Editing a minibinder against a YhcG N-terminal domain protein

The target is a YhcG N-terminal domain-containing protein from Xylanibacter, and the sequence used may be just one domain of it.

Target sequence: MEEVGKYAQPEAQMLIEDLRQIVKQARIHVAATANYELTMMYWHIGERINRDLLGNQRVEYGKQIVTQVATQLQEEYGKRGFETRNIRRMMQFASLFT

The starting design is an 80-residue minibinder: MTEEQKEFLVEIMLKALKGDPEAAKDLLEFVELIKDKYEGLTKDEFAYEFAEYVKENSDADEDDIDFLRLLLAFAVHEVQ

Predicted complex (target, then binder):
């Protein structure tokens, strides 16, 4: 009897697959929404830093300001997402899409 | 999207990852051509999910894939 329950319950298999699709769609939607919000934040941060560098074009300043921004944002909001590499990516992003 | 179109988009996104300014223009033009053809996904879902195809069809690491998700999300919103 348990062997039949494990292998041949097409109604349960259909239910489980339907539930998988509900969960999958909700998770994709949440991730996509977060991705869009993060996209706009990244563009704006990069644009603002790029604008600051137009006012001071010394190479040493550019290196120092990226590090200072990364350190400050990590202190306030956590290290995730505000590493120096990501700050430079935000600047690159804003430069590609003016 | 045809398989050729997917391969072309991957090429454009990898060039944009390297900072090629022509790739940014190509990305916007290509996304304009395919808008409303996101295979049953919203534009935001497409921008998020296409990155898995790039991961499977390139040597991009997870950080590069995260960045490409942002680039594509921006592009699909620019063309409306």

The site is mostly helical and draws on two stretches of the target. One includes I28, A32, N35, Y36, T39, M40, Y42 and W43. The other runs from the positively charged R85 and R89 through Q92, F93 and L96 to the loop residue F97. The binder approaches it with residues from four helices.

Every structure and outcome here reflects how a prediction model sees the interface, and none comes from a laboratory measurement. Each trial edits the binder and compares the result with the current lead, initially the starting design.

Trial 1. With L17W in helix 1, D44Q in helix 3 and E78Q in helix 4, predicted affinity increases. W17 keeps the leucine's backbone hydrogen bond to target Q92 and also lies against target R89, a familiar pairing of aromatic ring and arginine. Q44 rests on target Y36, which the aspartate only grazed, while Q78 makes no lasting contact. Either added contact may help, though the edits cannot be credited separately. All three pass into the current lead.

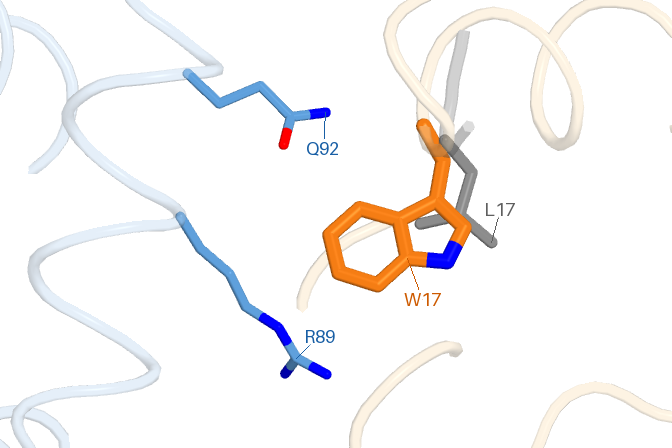
L17W beside target R89 and Q92, with the old side chain gray, the new one orange and target residues blue. These views use one predicted model apiece and draw its polar contacts as dashes; a bond that most other predictions lack is treated as absent in the text.

Trial 2. The loop edit G19F, with F67K and H77M in helix 4, is predicted to destabilize the complex greatly. The model cannot place this variant reliably, so only the old contacts offer clues. F67 lies against target R89 and F93, and H77 against target Y36 and M40. Lysine at 67 would remove a ring and bring positive charge near an arginine, a plausible cost. The current lead stays.

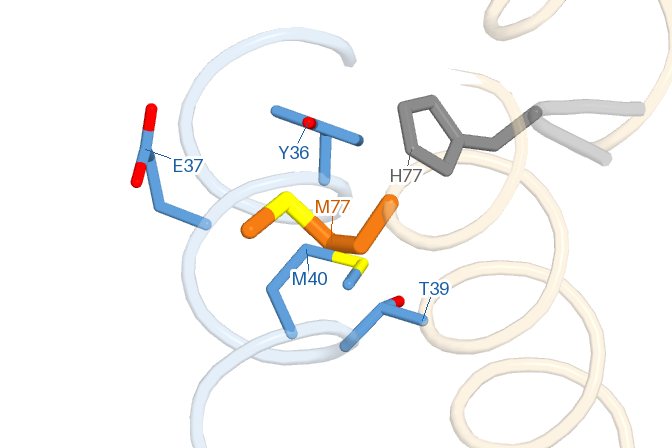
H77M overlaid on the earlier pose, near target Y36, T39 and M40.

Trial 3. Q44E in helix 3, combined with A73P and F74D in helix 4, makes the modelled interaction far weaker. No dependable pose emerges. In the current lead, F74 nestles among target T39, M40, W43, F93 and F97, a largely nonpolar setting where burying an aspartate should be expensive. Proline could also disrupt the helix where A73 meets target T39. None of the edits is kept.

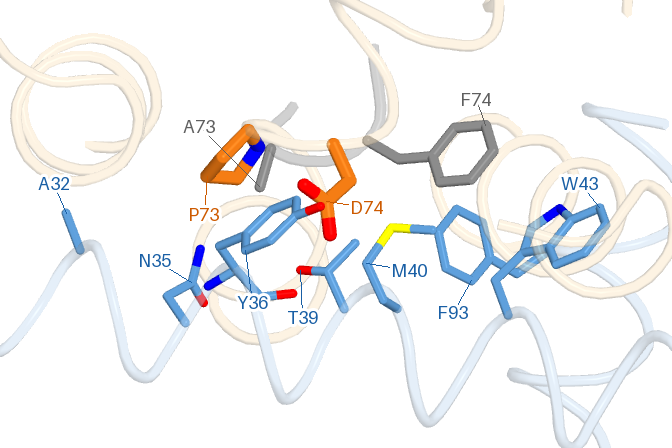
F74D and A73P overlaid on the earlier pose, near target T39, M40, W43 and F93.

Trial 4. The variant with Q5E in helix 1, D26L in helix 2 and D64E in helix 4 outperforms the current lead in silico. Positions 5 and 26 have no regular target contact before or after, and E64 gives up the aspartate's salt bridge to target R89. Binder L70 gains target F93, while W17 stops resting on R89. These contacts do not explain the gain, though they suggest that this bridge is dispensable. All three edits carry forward.

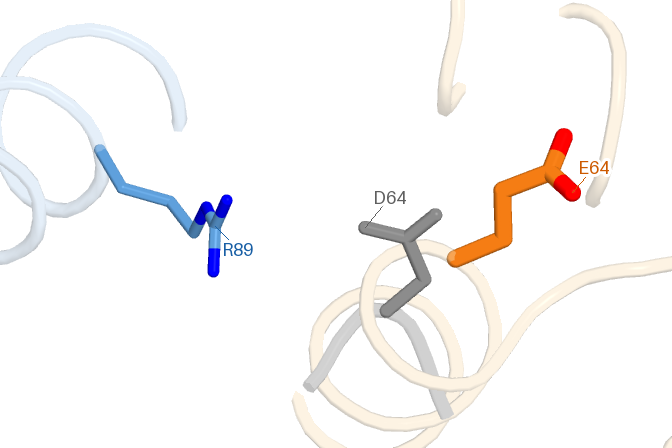
D64E shown with target R89.

Trial 5. D63P, L70F and L71W, all in helix 4, together decrease predicted affinity. P63 loses the salt bridge to target R85. F70 picks up target N35 but leaves F93, and W71 extends beyond target F93 and F97 to Q92 and L96. The bigger side chains may fit less comfortably despite their wider reach, or the lost charge pair may matter. The current lead is retained.

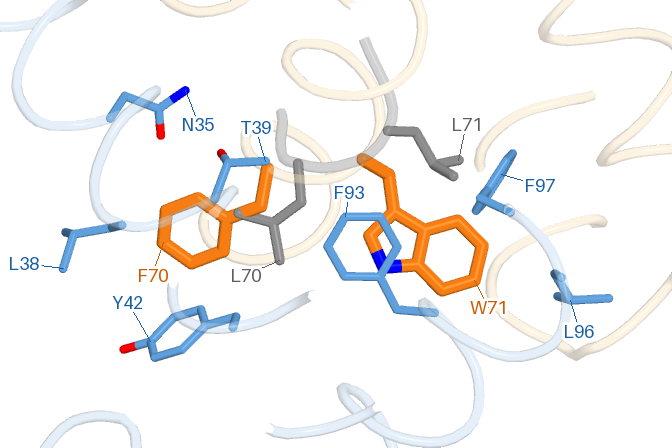
L70F and L71W with target N35, T39, Y42, F93, L96 and F97.

Trial 6. G19M in the loop, plus F67Y and L70Q in helix 4, proves far inferior by the score. The binding geometry is too uncertain to read. The lead's F67 touches target R89 and F93, and its L70 touches target L38, T39, Y42 and F93. Both replacements add polar groups that could be hard to satisfy there, and methionine adds bulk where glycine skims target L96. The edits are dropped.

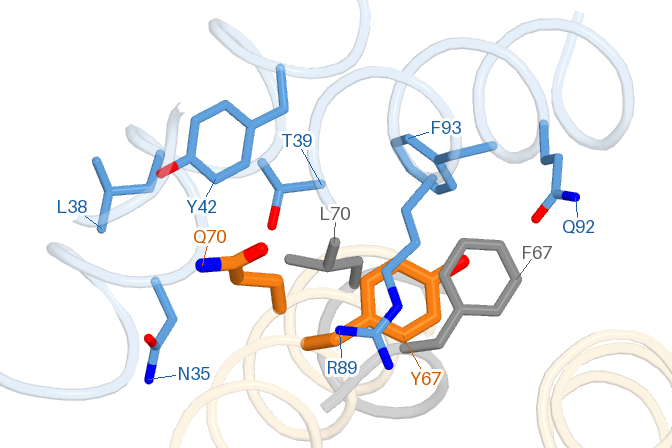
L70Q and F67Y with target L38, T39, Y42, R89 and F93.

Trial 7. When Q44P and E45Y in helix 3 join D63R in helix 4, the modelled interaction gets much weaker. With no trustworthy pose, several causes remain possible. Proline may distort the helix beside target Y36. Tyrosine replaces a glutamate that touches target I28 and hydrogen-bonds to target H29. Arginine at 63 could turn attraction to target R85 into repulsion. The current lead stands.

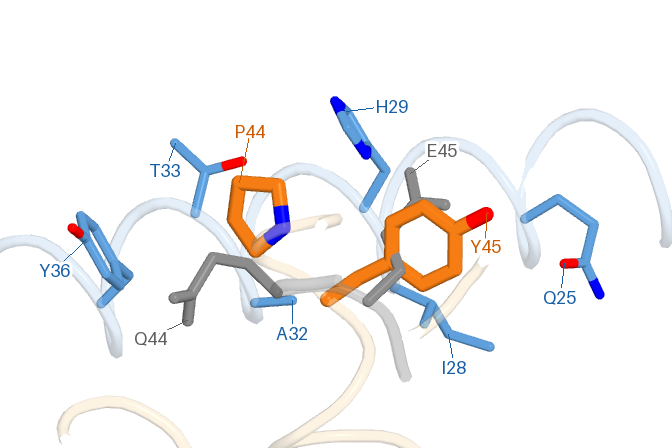
E45Y and Q44P overlaid on the earlier pose, near target I28, H29 and Y36.

Trial 8. D20V in the loop, E49F in helix 3 and L70H in helix 4 leave predicted affinity about the same. V20 loses a marginal contact with target L96, and F49 leans on target I28 as the glutamate did. H70 loses target L38 and F93 but stays against T39 and Y42, adding hydrogen bonds to target N35 and T39. Those bonds may offset the lost packing. The edits are not adopted.

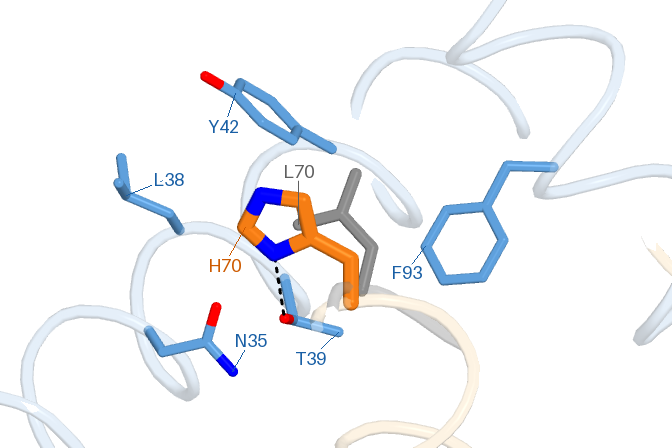
L70H with target N35, L38, T39, Y42 and F93.

Trial 9. Q44E and E45L in helix 3, together with L70T in helix 4, underperform by a wide margin in silico. E44 touches target A32 as well as Y36. L45 keeps target I28 but loses the hydrogen bond to H29. The short, branched T70 holds target T39 and F93 without reaching L38 or Y42, and binder Y48 and E49 also shed contacts. Thinner packing and the missing bond may both contribute. The current lead remains.

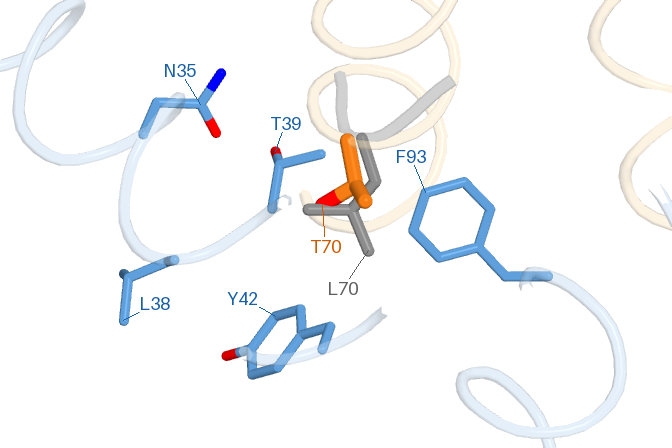
L70T with target L38, T39, Y42 and F93.

Trial 10. The helix 4 edits F67H, F74M and H77Y are predicted to destabilize the complex severely. The model settles on no convincing arrangement. Histidine is more polar than the ring it replaces against target F93, and methionine lacks the flat face that F74 offers target W43, F93 and F97. Tyrosine needs more room by target Y36 and M40. Any of these could be responsible, and none is kept.

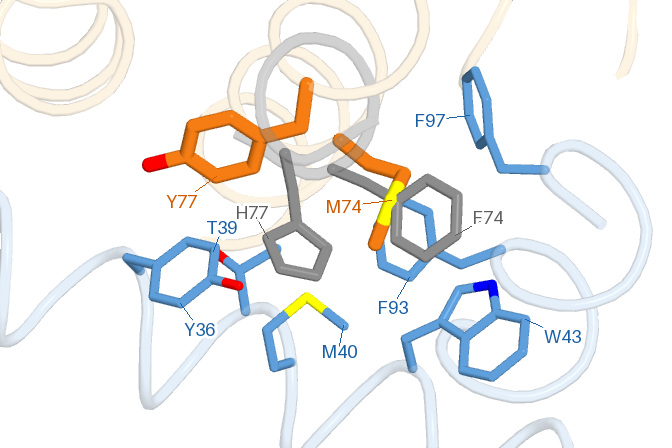
F74M and H77Y overlaid on the earlier pose, near target Y36, M40, W43, F93 and F97.

Trial 11. With F8M in helix 1, A24G in helix 2 and the loop edit A60L, the modelled interaction gets stronger. Positions 8 and 60 stay out of regular contact with the target. G24 merely brushes target L96 and F97, where alanine packed. Meanwhile binder A16 gains target L96 and F67 gains target Q92, though R69 loses its backbone hydrogen bond to target N35. Removing a methyl group may let neighbours settle closer, or the other edits may act through the fold. All three enter the current lead.

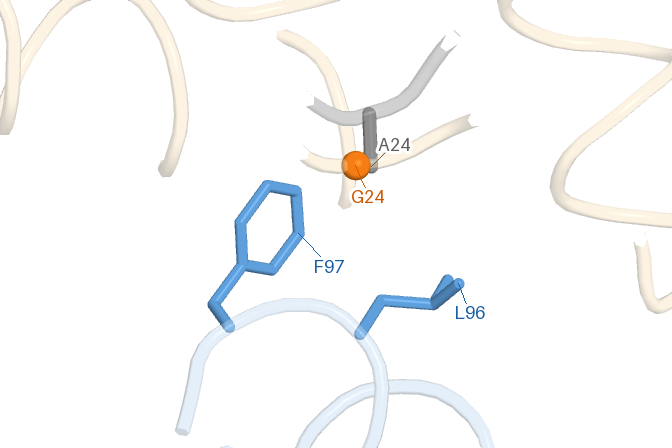
A24G beside target L96 and F97.

Trial 12. K6L and E11K in helix 1, with I34V in helix 2, produce essentially no change in predicted affinity. None of these positions engages the target consistently, before or after. Elsewhere, backbone hydrogen bonds to target R89 and N35 appear, while binder A16 and F67 lose target L96, possibly an even exchange. The current lead is unchanged.

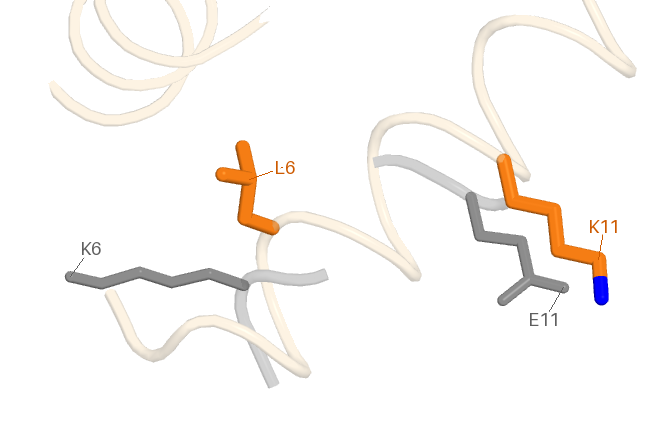
K6L and E11K, with no target residue near enough to draw.

Trial 13. Introducing Q44N and Y48F in helix 3 and L71N in helix 4 sharply decreases predicted affinity. N44 keeps target Y36 and adds A32, while F48 keeps target A31 and A32 but loses N35. N71 retains only F97 of the target's F93 and F97 pair, and binder H77 loses target M40. A small amide between aromatic rings is a likely liability, though it is not tested alone. The variant is set aside.

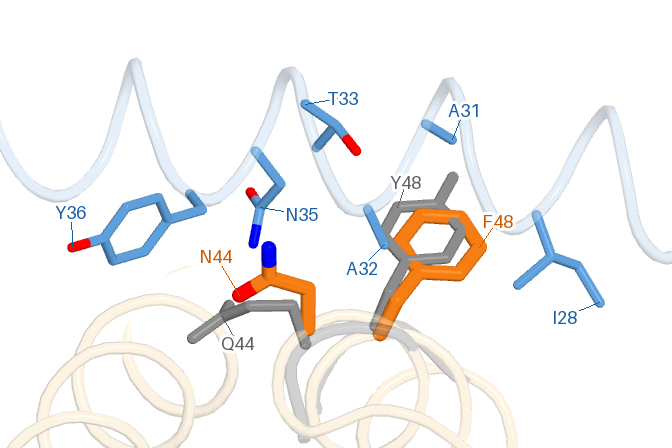
Y48F and Q44N with target A31, A32, N35 and Y36.

Trial 14. A16I in helix 1, alongside L70Y and H77L in helix 4, is far inferior by the score. No credible pose is available. A16 sits close to target L96, with its backbone bonded to target Q92, so isoleucine may crowd it. Tyrosine may be too large for L70's place among target T39, Y42 and F93, and leucine removes the ring facing target Y36. The current lead holds.

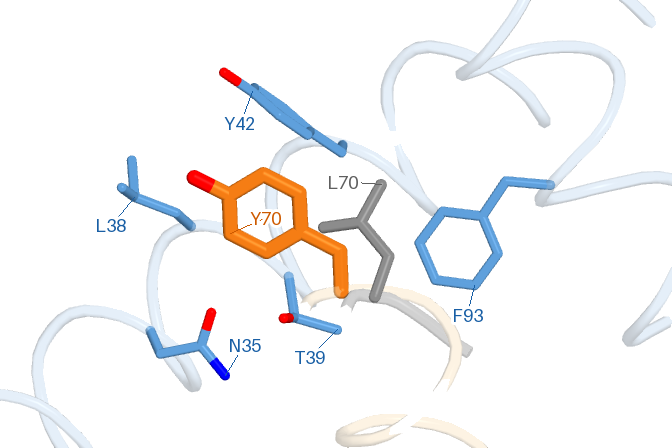
L70Y overlaid on the earlier pose, near target T39, Y42 and F93.

Trial 15. A16S in helix 1, G19H in the loop and D63G in helix 4 make the modelled interaction far weaker. The binder shifts on the target. S16 now meets target F97 instead of Q92 and L96, and H19 rests on Q92. G63 trades salt bridges with target R85 and R89 for a backbone hydrogen bond to target N86. Binder W17, L28 and Q44 lose contacts too, and those gained elsewhere apparently fail to compensate. The edits are discarded.

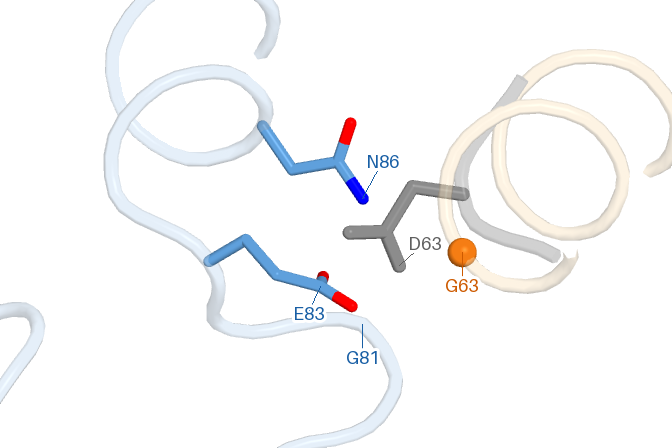
D63G with the old binder overlaid on the new pose, near target G81, E83 and N86.

Trial 16. E49L in helix 3, with D63P and L71I in helix 4, performs about as well as the current lead in silico. L49 still touches target I28, and I71 preserves the leucine's contacts with target F93 and F97. P63 loses both salt bridges but lies against target R89, so those bridges appear replaceable here. That points, tentatively, to the larger rings as the cost in trial 5. The current lead stays.

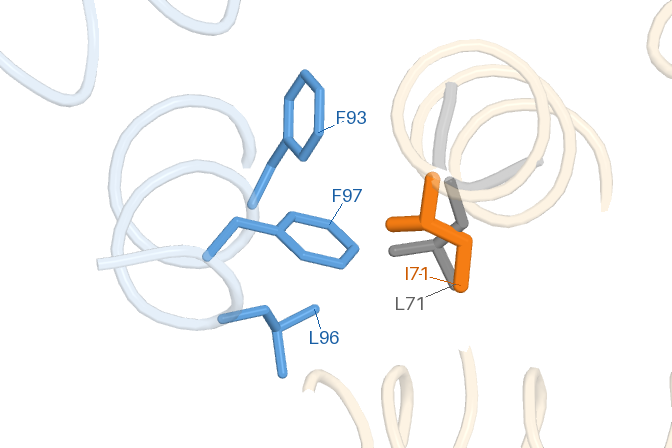
L71I with target F93, L96 and F97.

Trial 17. Under L28M in helix 2 and D63E and L70K in helix 4, predicted affinity barely moves. M28 keeps target F97, and E63 bridges to target R85 but no longer R89. K70 retains target T39, Y42 and F93 and adds L38. Lysine's long hydrocarbon stem can probably stand in for leucine, so this position need not be strictly nonpolar. The edits are not carried forward.

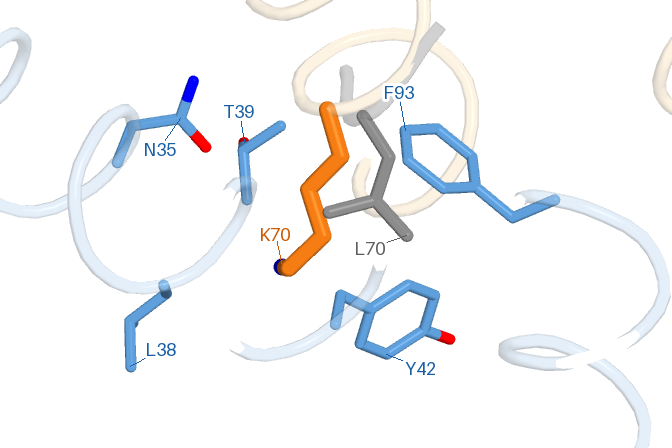
L70K with target L38, T39, Y42 and F93.

Trial 18. G24R and L27F in helix 2, plus L70A in helix 4, are predicted to destabilize the complex markedly. The binder's placement is unresolved. G24 and L27 only skim target F97 in the current lead, so larger side chains might collide with that end of the site. Alanine at 70 would probably leave a gap beside target T39, Y42 and F93. The variant is rejected.

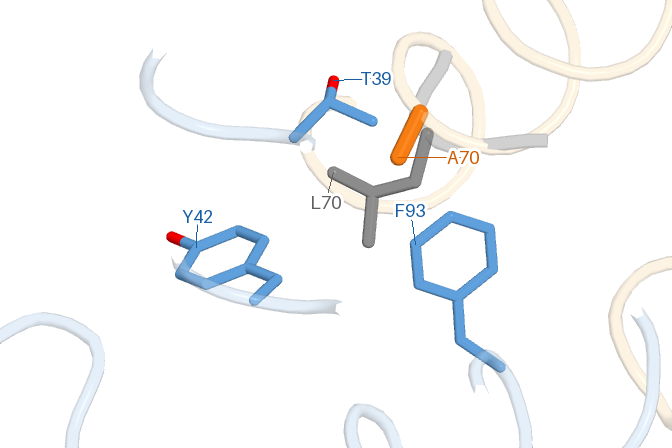
L70A overlaid on the earlier pose, near target T39, Y42 and F93.

Trial 19. The combination of E45D and E49D in helix 3 with D63Y in helix 4 underperforms heavily in silico. No reliable pose is found. Both glutamates rest on target I28, and aspartate keeps their charge while shortening the stem available for packing. Tyrosine replaces the charge facing target R85 and R89 with a bulky ring. Either change could hurt, and the current lead is kept.

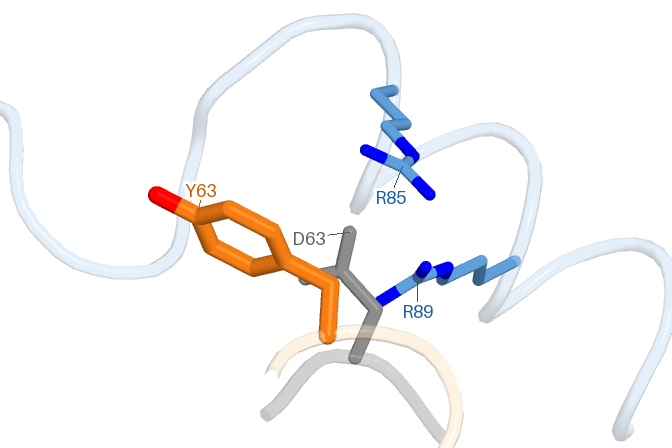
D63Y overlaid on the earlier pose, near target R85 and R89.

The best design overall comes from trial 11 and carries Q5E, F8M, L17W, A24G, D26L, D44Q, A60L, D64E and E78Q. It is far superior to the start by the score, and its interface is predicted with confidence.

Final sequence: MTEEEKEMLVEIMLKAWKGDPEAGKLLLEFVELIKDKYEGLTKQEFAYEFAEYVKENSDLDEDEIDFLRLLLAFAVHQVQ

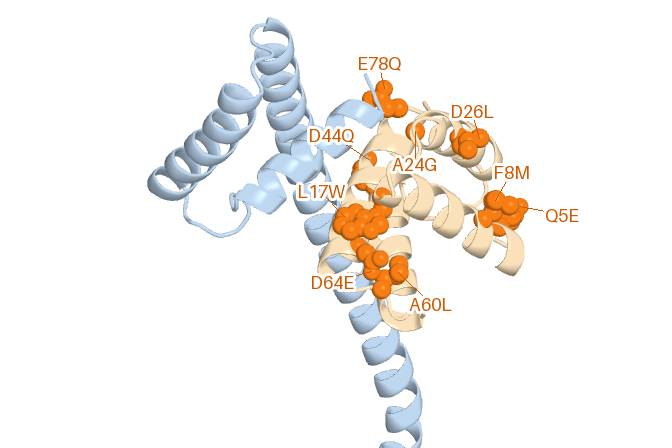
The whole final complex, with the target pale blue, the binder pale orange and side chains that differ from the start as orange spheres.

Because edits come in groups, what this target wants is an inference. The predictions favor a largely nonpolar helix 4 face: phenylalanine at binder position 74 among target M40, W43, F93 and F97, phenylalanine at 67 against target R89 and F93, and leucine or isoleucine at 71. Histidine at 77 and alanine at 73 complete that face. Position 70 suits leucine and tolerates histidine or lysine, whereas variants with alanine, threonine, glutamine, phenylalanine or tyrosine there all lose ground.

Around this core, the predictions favor binder W17 by target R89, L28 or M28 on target F97, Q44 on target Y36 and Y48 over target A31 and A32. Target I28 is served by E45 and by glutamate, leucine or phenylalanine at 49. Position 63, facing the target's arginines, accepts aspartate, glutamate or, in one combination, proline. Binder positions 16, 19 and 24 seem best kept small. The changes to avoid, as far as these models show, are charged or small polar groups at 67, 71 and 74, proline at 44 or 73, shortened side chains facing target I28, and arginine, tyrosine or glycine at 63.